# Variants of a minibinder against a plasmid stabilization protein

The target was a plasmid stabilization protein from Verrucomicrobiota. Its site combined an exposed strand near the N-terminus with a helical face, where hydrophobic side chains lay beside a cluster of arginines.

Target sequence: MTPRWEESEFIFCDLQGVARYIRAWNPRAARRFLIAAYDTFEFLAANPGMGRCRVDLGFPEVRSWRVRGFPRHLIFYRELPDRVQILRVLHGARDLPGELSRPSG

Starting minibinder, 92 residues: MIRFEPFDPEVDTRGLERAANKLPPPPGVRFVVRLIPPDEEDDEPVLVMKAILPDGSSVSEKVRVPGENLNARAVAQVERFIEEVREKYGPQ

Computed backbone of the complex, before any changes:
């Protein structure tokens, strides 16, 4: 069975923004980033408990995991009864509590 | 209708989108497809498919698509995904 996940409304823009930034310097790395992000989403869908609980940021239901091969980018997700929900993909130097608390639009 | 949302605006998916839109999606479900094309000859393109269900939740899947006859193979994957979504999340 192919692993599946749910994406928040922010994921396309998060990924597009990071990929656009990388593409300005290295188009091949931008492609690798996108694939690595989706490979990591698939990994988390199959292994939902592997990520670090982020109670330290004030979000105890949120876990994080690094994008494979791009250690400065974090995937934030939560476990649902039958799937994972990918919430955000953020650079670790950003204001993580602020970014994670942004209202859905 | 099935929408294609390329991450790179230079990627032309219009032919693939036309072919995929001959498929009949379930009522009330929207489909979004993203193609990550090959960068080198031996790369496999990657297709990311998302179904947005009537309750607002979604389900996404990623597949690698062998490069030969990309449009036909990608449409076959979209068709498979639509049928699985219809079976698992459709009415009755």
């Amino acid at each position: 069975m192919t692993p599946r996940w749910e994406e928040s409304e922010f994921i396309f823009c998060d990924l597009q923004g990071v990929a656009r930034y990388i593409r300005a310097w290295n188009p091949r790395a931008a492609r690798r980033f996108l694939i690595a992000a989706y490979d990591t989403f698939e990994f988390l869908a199959a292994n939902p408990g592997m990520g670090r609980c982020r109670v330290d940021l004030g979000f105890p239901e949120v876990r994080s995991w690094r994008v494979r091969g791009f250690p400065r980018h974090l995937i934030f997700y939560r476990e649902l009864p039958d799937r994972v929900q990918i919430l955000r993909v953020l650079h670790g130097a950003r204001d993580l509590p602020g970014e994670l608390s942004r209202p859905s639009g | 209708m099935i929408r294609f949302e390329p991450f790179d605006p230079e990627v032309d998916t219009r032919g693939l989108e036309r072919a995929a839109n001959k498929l009949p999606p379930p009522p009330g479900v929207r489909f979004v497809v993203r193609l990550i094309p090959p960068d080198e000859e031996d790369d496999e393109p990657v297709l990311v498919m998302k179904a947005i269900l009537p309750d607002g939740s979604s389900v996404s899947e990623k597949v690698r698509v062998p490069g030969e006859n990309l449009n036909a193979r990608a449409v076959a994957q979209v068709e498979r995904f639509i049928e699985e979504v219809r079976e698992k999340y459709g009415p009755q």

Every structure and outcome here was computed, and none was measured.

In the starting model, the binder's fourth strand paired with the target's strand at Trp5. Binder Phe7, Ile36, Val46 and Val48 covered the helical face, and an acidic binder loop lay against target Arg28 and Arg31. Each round edited the best design so far, the current lead, and was judged against it.

## The helical rim and the paired strands

The first round changed binder Glu5 to Asp and gave a poorer predicted binder. Both side chains rested against target Phe12 from the binder's first strand, while farther away binder Ser60 lost touch with target Glu7. Aspartate's shorter chain may have offered the ring less surface.

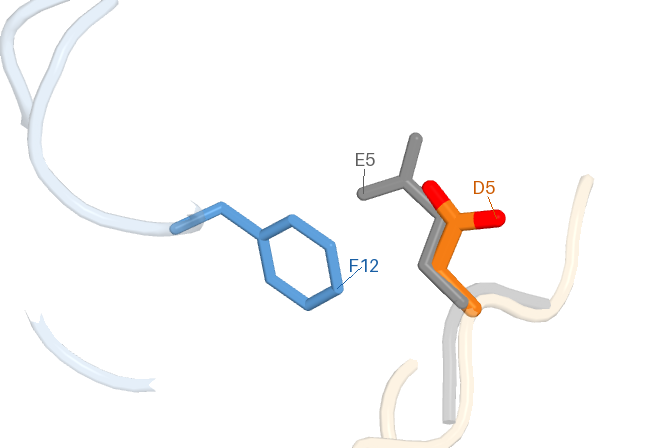
Binder Glu5 to Asp beside target Phe12, with the old side chain gray, the new one orange and the target blue. Throughout, dashed lines are the polar contacts of just the one model drawn; a bond that most other predictions lack is treated as absent in the text.

Val46 to Ile with Val59 to Gln made a far poorer predicted binder. Position 46, on the third strand, still met target Ile35, and position 59, on the fourth, still met target Arg4. Binder Arg64 lost its salt bridge to target Asp39, and binder Lys88 approached the like-charged target Arg4. Extra bulk may have shifted the sheet, but neither edit could be blamed alone.

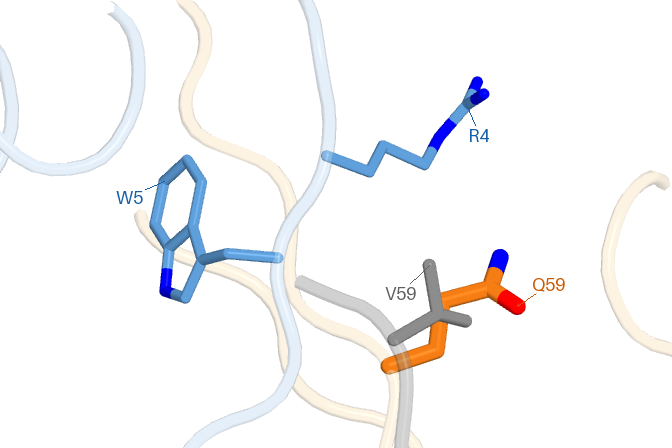
Binder Val59 to Gln, with target Arg4 and Trp5.

Next came Glu40 to Ala and Ser60 to Gln, and this too was a far poorer predicted binder. Alanine gave up the acidic loop's salt bridge to target Arg28. Gln60 still touched target Trp5 and Glu7 but lacked serine's backbone hydrogen bond to Trp5, and its neighbours Val59 and Glu61 no longer lay against target Arg4. That suggested loosened strand pairing, although the edits were not separated.

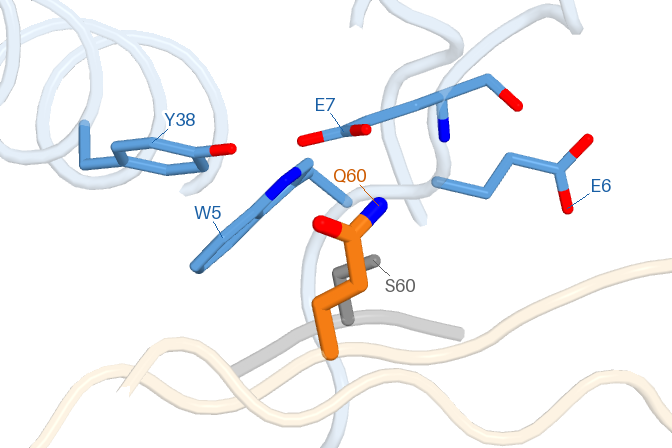
Binder Ser60 to Gln, with target Trp5, Glu6, Glu7 and Tyr38.

Changing Glu61 to Ile left predicted binding about the same. This fourth-strand residue lost its salt bridge to target Arg4 and its contact with target Thr2, yet stayed against the arginine. The charge was apparently dispensable, perhaps because binder Glu84 also paired with that arginine.

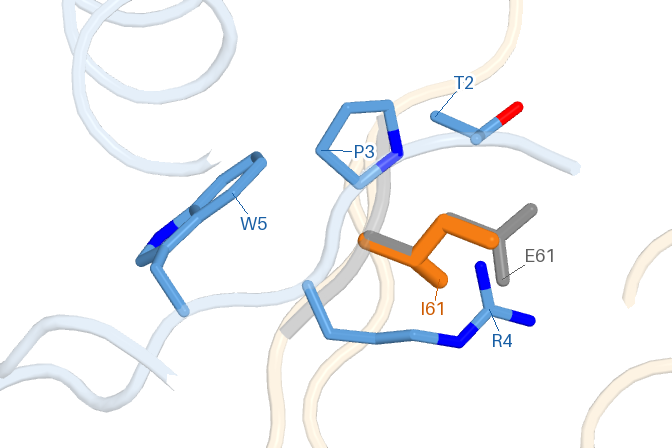
Binder Glu61 to Ile, with target Thr2, Pro3, Arg4 and Trp5.

A poorer predicted binder came from Ser57 to Glu, on the same strand. Serine had only grazed target Glu6 and Arg83. Glutamate formed a salt bridge with the arginine but also brought its negative charge close to Glu6, and repulsion may have outweighed the gain. The bridge from binder Arg64 to target Asp39 disappeared as well.

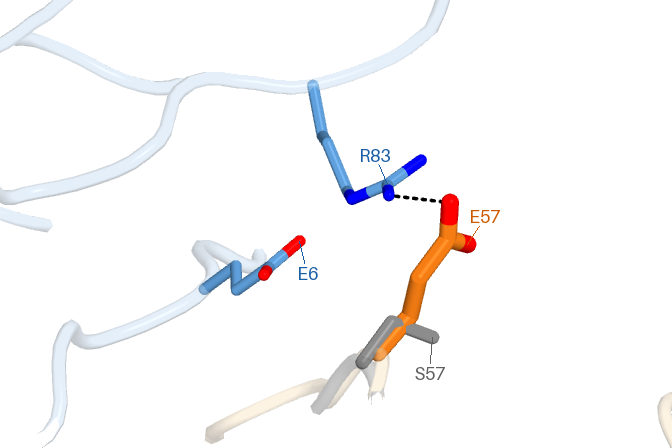
Binder Ser57 to Glu, with target Glu6 and Arg83.

## Around target Glu7 and Tyr38

Arg34 to Lys, on the second strand, produced a far poorer predicted binder. Arginine had linked both parts of the site, forming a salt bridge with target Glu7, hydrogen bonding to Tyr38 and leaning on Phe12. Lysine kept only the Phe12 contact, and binder Asp43 and Glu44 let go of target Arg31. Since the charge was unchanged, the reach and multiple donors of the guanidinium group probably mattered.

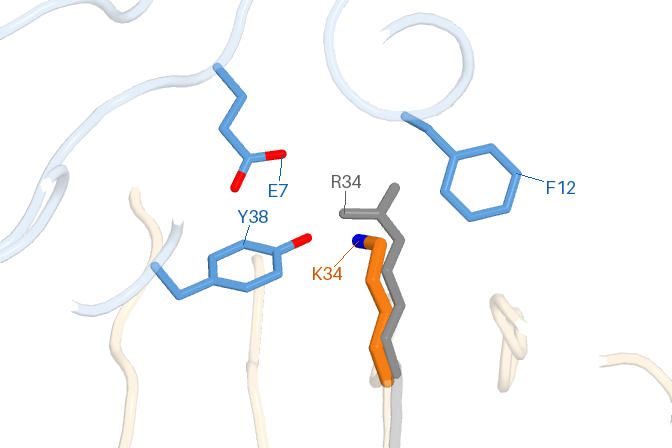
Binder Arg34 to Lys, with target Glu7, Phe12 and Tyr38.

With Ser58 to Asn, the design was a better predicted binder and replaced the start as the current lead. Asparagine preserved this fourth-strand position's hydrogen bond to the backbone of target Glu7 and added contact with target Glu6. A somewhat larger, neutral side chain seemed able to cover more of this acidic stretch without repulsion.

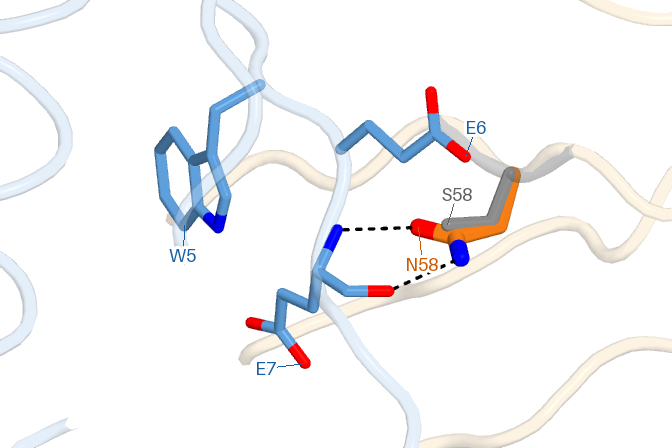
Binder Ser58 to Asn, with target Trp5, Glu6 and Glu7.

Phe7 to Tyr gave neither a better nor a poorer predicted binder, so phenylalanine stayed. From the loop after the first strand, either ring nestled among target Phe12, Leu15, Gln16, Leu34 and Tyr38. The new hydroxyl hydrogen bonded to Tyr38, which may only have repaid the cost of taking it out of water.

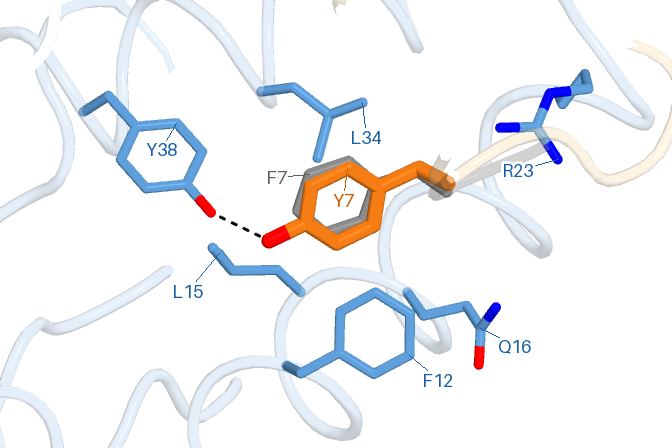
Binder Phe7 to Tyr among target Phe12, Leu15, Gln16, Arg23, Leu34 and Tyr38.

## The binder's periphery and the arginine cluster

Together, Pro25 to Leu and Glu87 to Ala yielded a better predicted binder, and both were carried forward. Neither position, in a loop and the second helix respectively, held a lasting target contact before or after. The acidic loop did rearrange: binder Glu41 met target Arg28 and bridged to Arg32, while binder Asp42 replaced Asp43 against target Arg31. The effect was presumably indirect, and the contacts did not reveal which edit caused it.

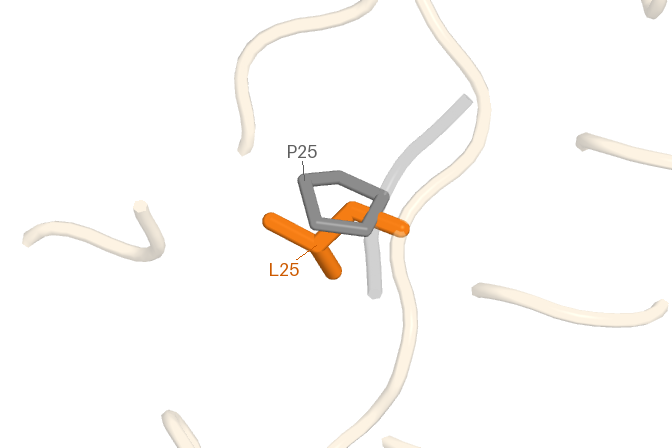
Binder Pro25 to Leu, with no target residue near enough to draw.

Within the acidic loop, Asp39 to Glu with Glu40 to Ala made a comparable predicted binder and was not kept. Position 39 stayed against target Arg31, while alanine lost the salt bridge to target Arg28. Binder Glu41 and Asp42 shed their new contacts, and binder Asp43 returned to Arg31. The loop's carboxylates appeared able to stand in for one another.

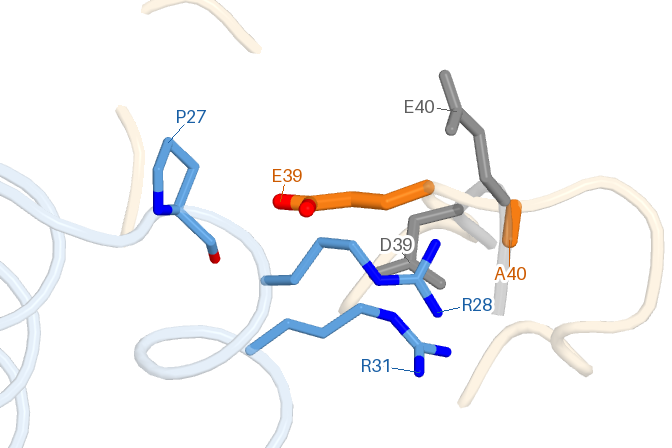
Binder Asp39 to Glu and Glu40 to Ala, with target Pro27, Arg28 and Arg31.

The loop edits Asp8 to Tyr and Gly67 to Ala also left predicted binding level with the current lead. Tyrosine settled against target Arg23, which aspartate had only brushed, and position 67 had no steady partner either way. Binder Glu10 gained a salt bridge to target Arg23 while binder Arg64 lost its own to target Asp39, so gains and losses may have cancelled.

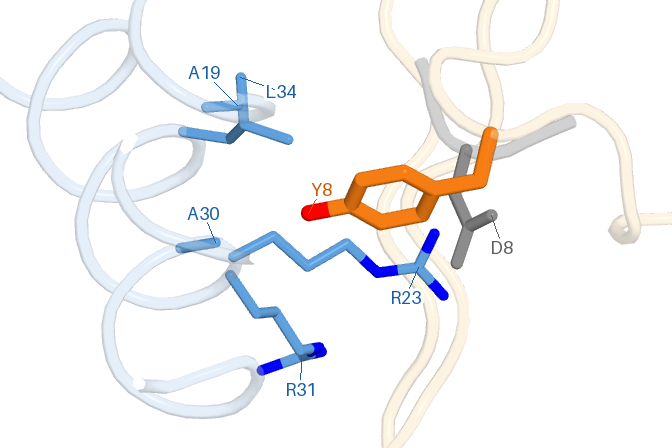
Binder Asp8 to Tyr, with target Ala19, Arg23, Ala30, Arg31 and Leu34.

Pro6 to Lys made a better predicted binder, which became the current lead. Proline had scarcely reached target Phe12 and Gln16. With lysine, this loop position formed a backbone hydrogen bond to Gln16, and binder Phe7 formed one to target Arg23. The bond from binder Arg34 to target Tyr38, seen at the start, also reappeared. Releasing proline's backbone constraint may have counted for more than adding a charge.

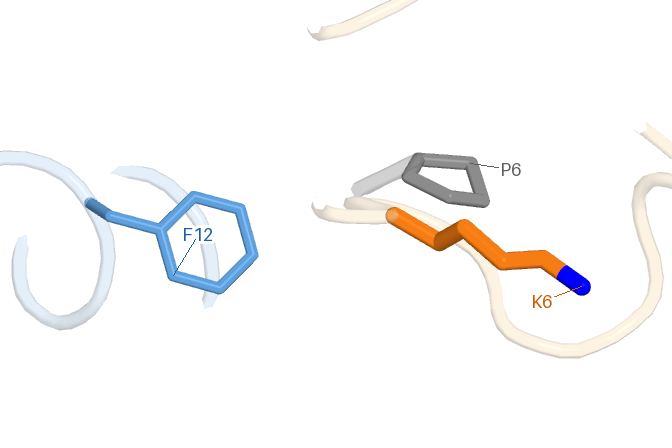
Binder Pro6 to Lys beside target Phe12.

Shortening Glu41 to Asp made no appreciable difference to predicted binding. The loop residue still lay against target Arg28, and its salt bridge moved there from target Arg32. Either arginine seemed an adequate partner.

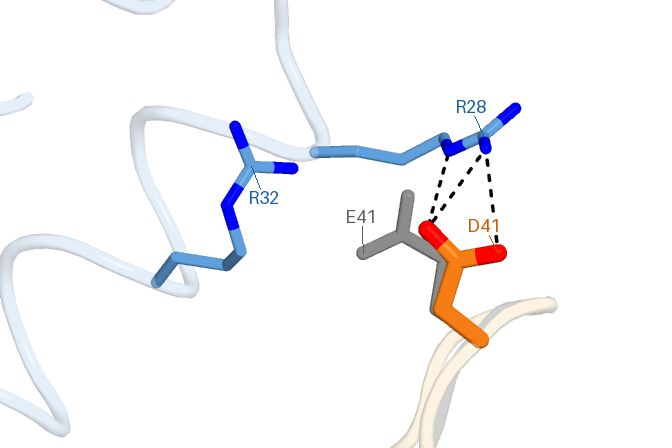
Binder Glu41 to Asp, with target Arg28 and Arg32.

In the second helix, Phe81 to Asp resulted in a poorer predicted binder. Phenylalanine had made only glancing contact with target Arg4, and aspartate made none that persisted. Binder Lys88 replaced Arg80 as the positive charge near that arginine. These small shifts explained little; losing a large hydrophobic side chain may instead have unsettled the binder's own fold.

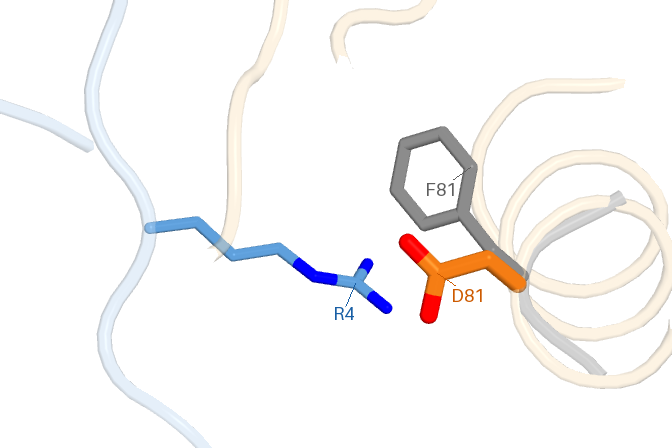
Binder Phe81 to Asp near target Arg4.

## Across the helical face and the strand edge

Phe7 to Tyr was tried again, now beside Lys6, and gave an equivalent predicted binder. Tyrosine retained the ring's contacts and the backbone hydrogen bond to target Arg23, and once more added a bond to target Tyr38. In both backgrounds, the ring itself appeared to do the work.

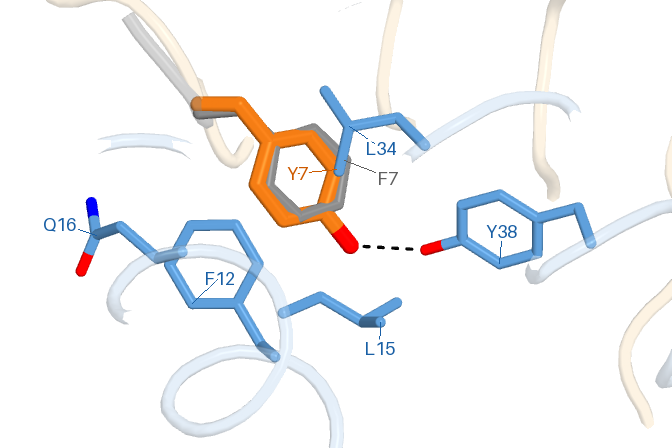
Binder Phe7 to Tyr, with target Phe12, Leu15, Gln16, Leu34 and Tyr38.

Reversing a charge in the acidic loop, Glu44 to Lys, left the design about as good a predicted binder as the current lead. The link to target Arg31 was a backbone hydrogen bond and survived the edit, which probably explained the tolerance.

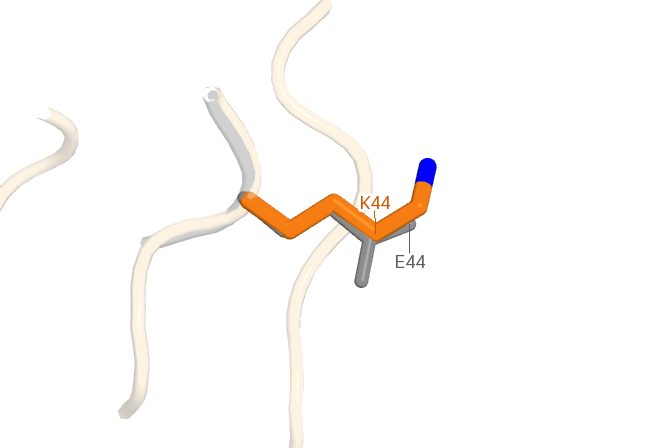
Binder Glu44 to Lys, with no target residue close enough to be shown.

Predicted binding also held steady when Glu41 to Asp was combined with Ser60 to Thr. Aspartate again moved its salt bridge from target Arg32 to Arg28. Threonine lost serine's contact with target Glu7 but, unlike the earlier glutamine, preserved the backbone hydrogen bond to target Trp5. A small side chain suited to strands seemed compatible with the pairing.

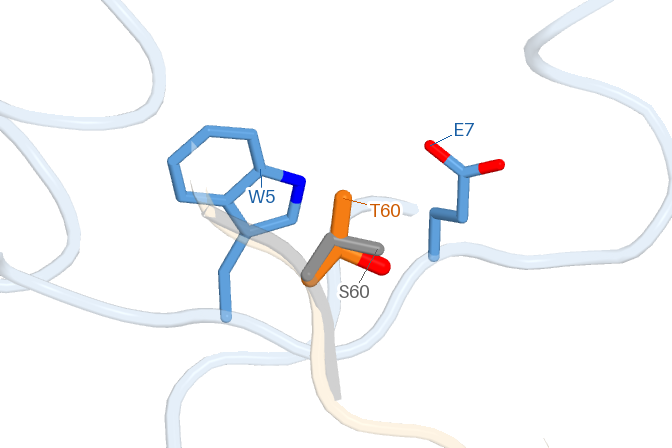
Binder Ser60 to Thr, with target Trp5 and Glu7.

The variant carrying Ile36 to Phe and Asn58 to Glu was a far poorer predicted binder. On the second strand, phenylalanine still covered target Leu34, Ile35 and Tyr38, but traded packing against Arg31 for a backbone hydrogen bond. Glu58 retained asparagine's contacts with target Glu6 and Glu7. Elsewhere, binder Lys6 lost its bond to target Gln16, binder Arg34 left target Phe12, and binder Lys50 lost a salt bridge to target Glu7. The bulky ring, the added charge beside target glutamates, or both could have displaced the binder.

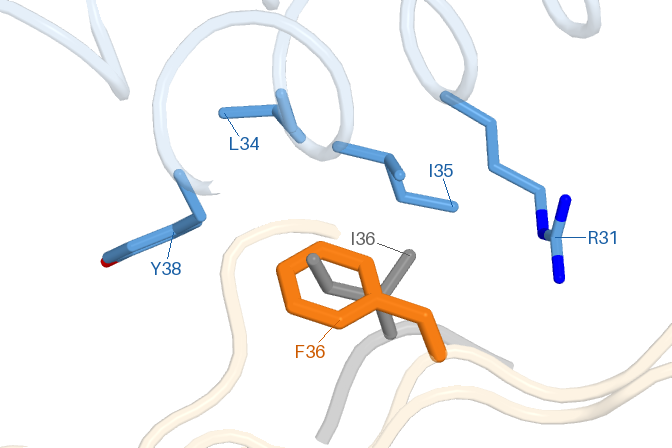
Binder Ile36 to Phe, with target Arg31, Leu34, Ile35 and Tyr38.

## The whole interface

The best design of the series carried Pro6 to Lys, Pro25 to Leu, Ser58 to Asn and Glu87 to Ala. It was a far better predicted binder than the start, with a confidently modelled interface.

Final sequence: MIRFEKFDPEVDTRGLERAANKLPLPPGVRFVVRLIPPDEEDDEPVLVMKAILPDGSNVSEKVRVPGENLNARAVAQVERFIEEVRAKYGPQ

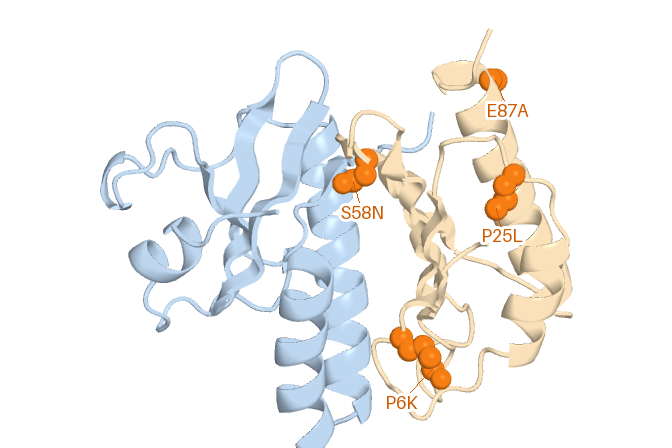
The final complex, with the target pale blue, the binder pale orange and the side chains that differ from the start as orange spheres.

On the target's helical face, the predictions favored an aromatic ring at binder position 7, either Phe or Tyr, preceded by lysine rather than proline. Binder Ile36, Val46 and Val48 supplied aliphatic cover around target Ile35 and Tyr38. Larger residues at 36 or 46 appeared only in far poorer predicted binders, though each came with another edit. Binder position 34 called for arginine, spanning target Glu7, Phe12 and Tyr38 as lysine did not.

Along the target's strand, the predictions favored neutral asparagine at binder position 58 and a small Ser or Thr at 60, with backbone pairing to target Trp5 intact. Salt bridges flanked that pairing, from binder Lys50 to target Glu7, binder Lys62 to target Asp39 and Glu42, and binder Glu84 to target Arg4. Opposite the arginine cluster, an acidic loop served in several arrangements.

Away from the interface, the predictions preferred binder Leu25 and Ala87, tested only as a pair. They argued against shortening binder Glu5, placing an acid at binder position 57 beside target Glu6, and replacing the hydrophobic binder Phe81 with aspartate.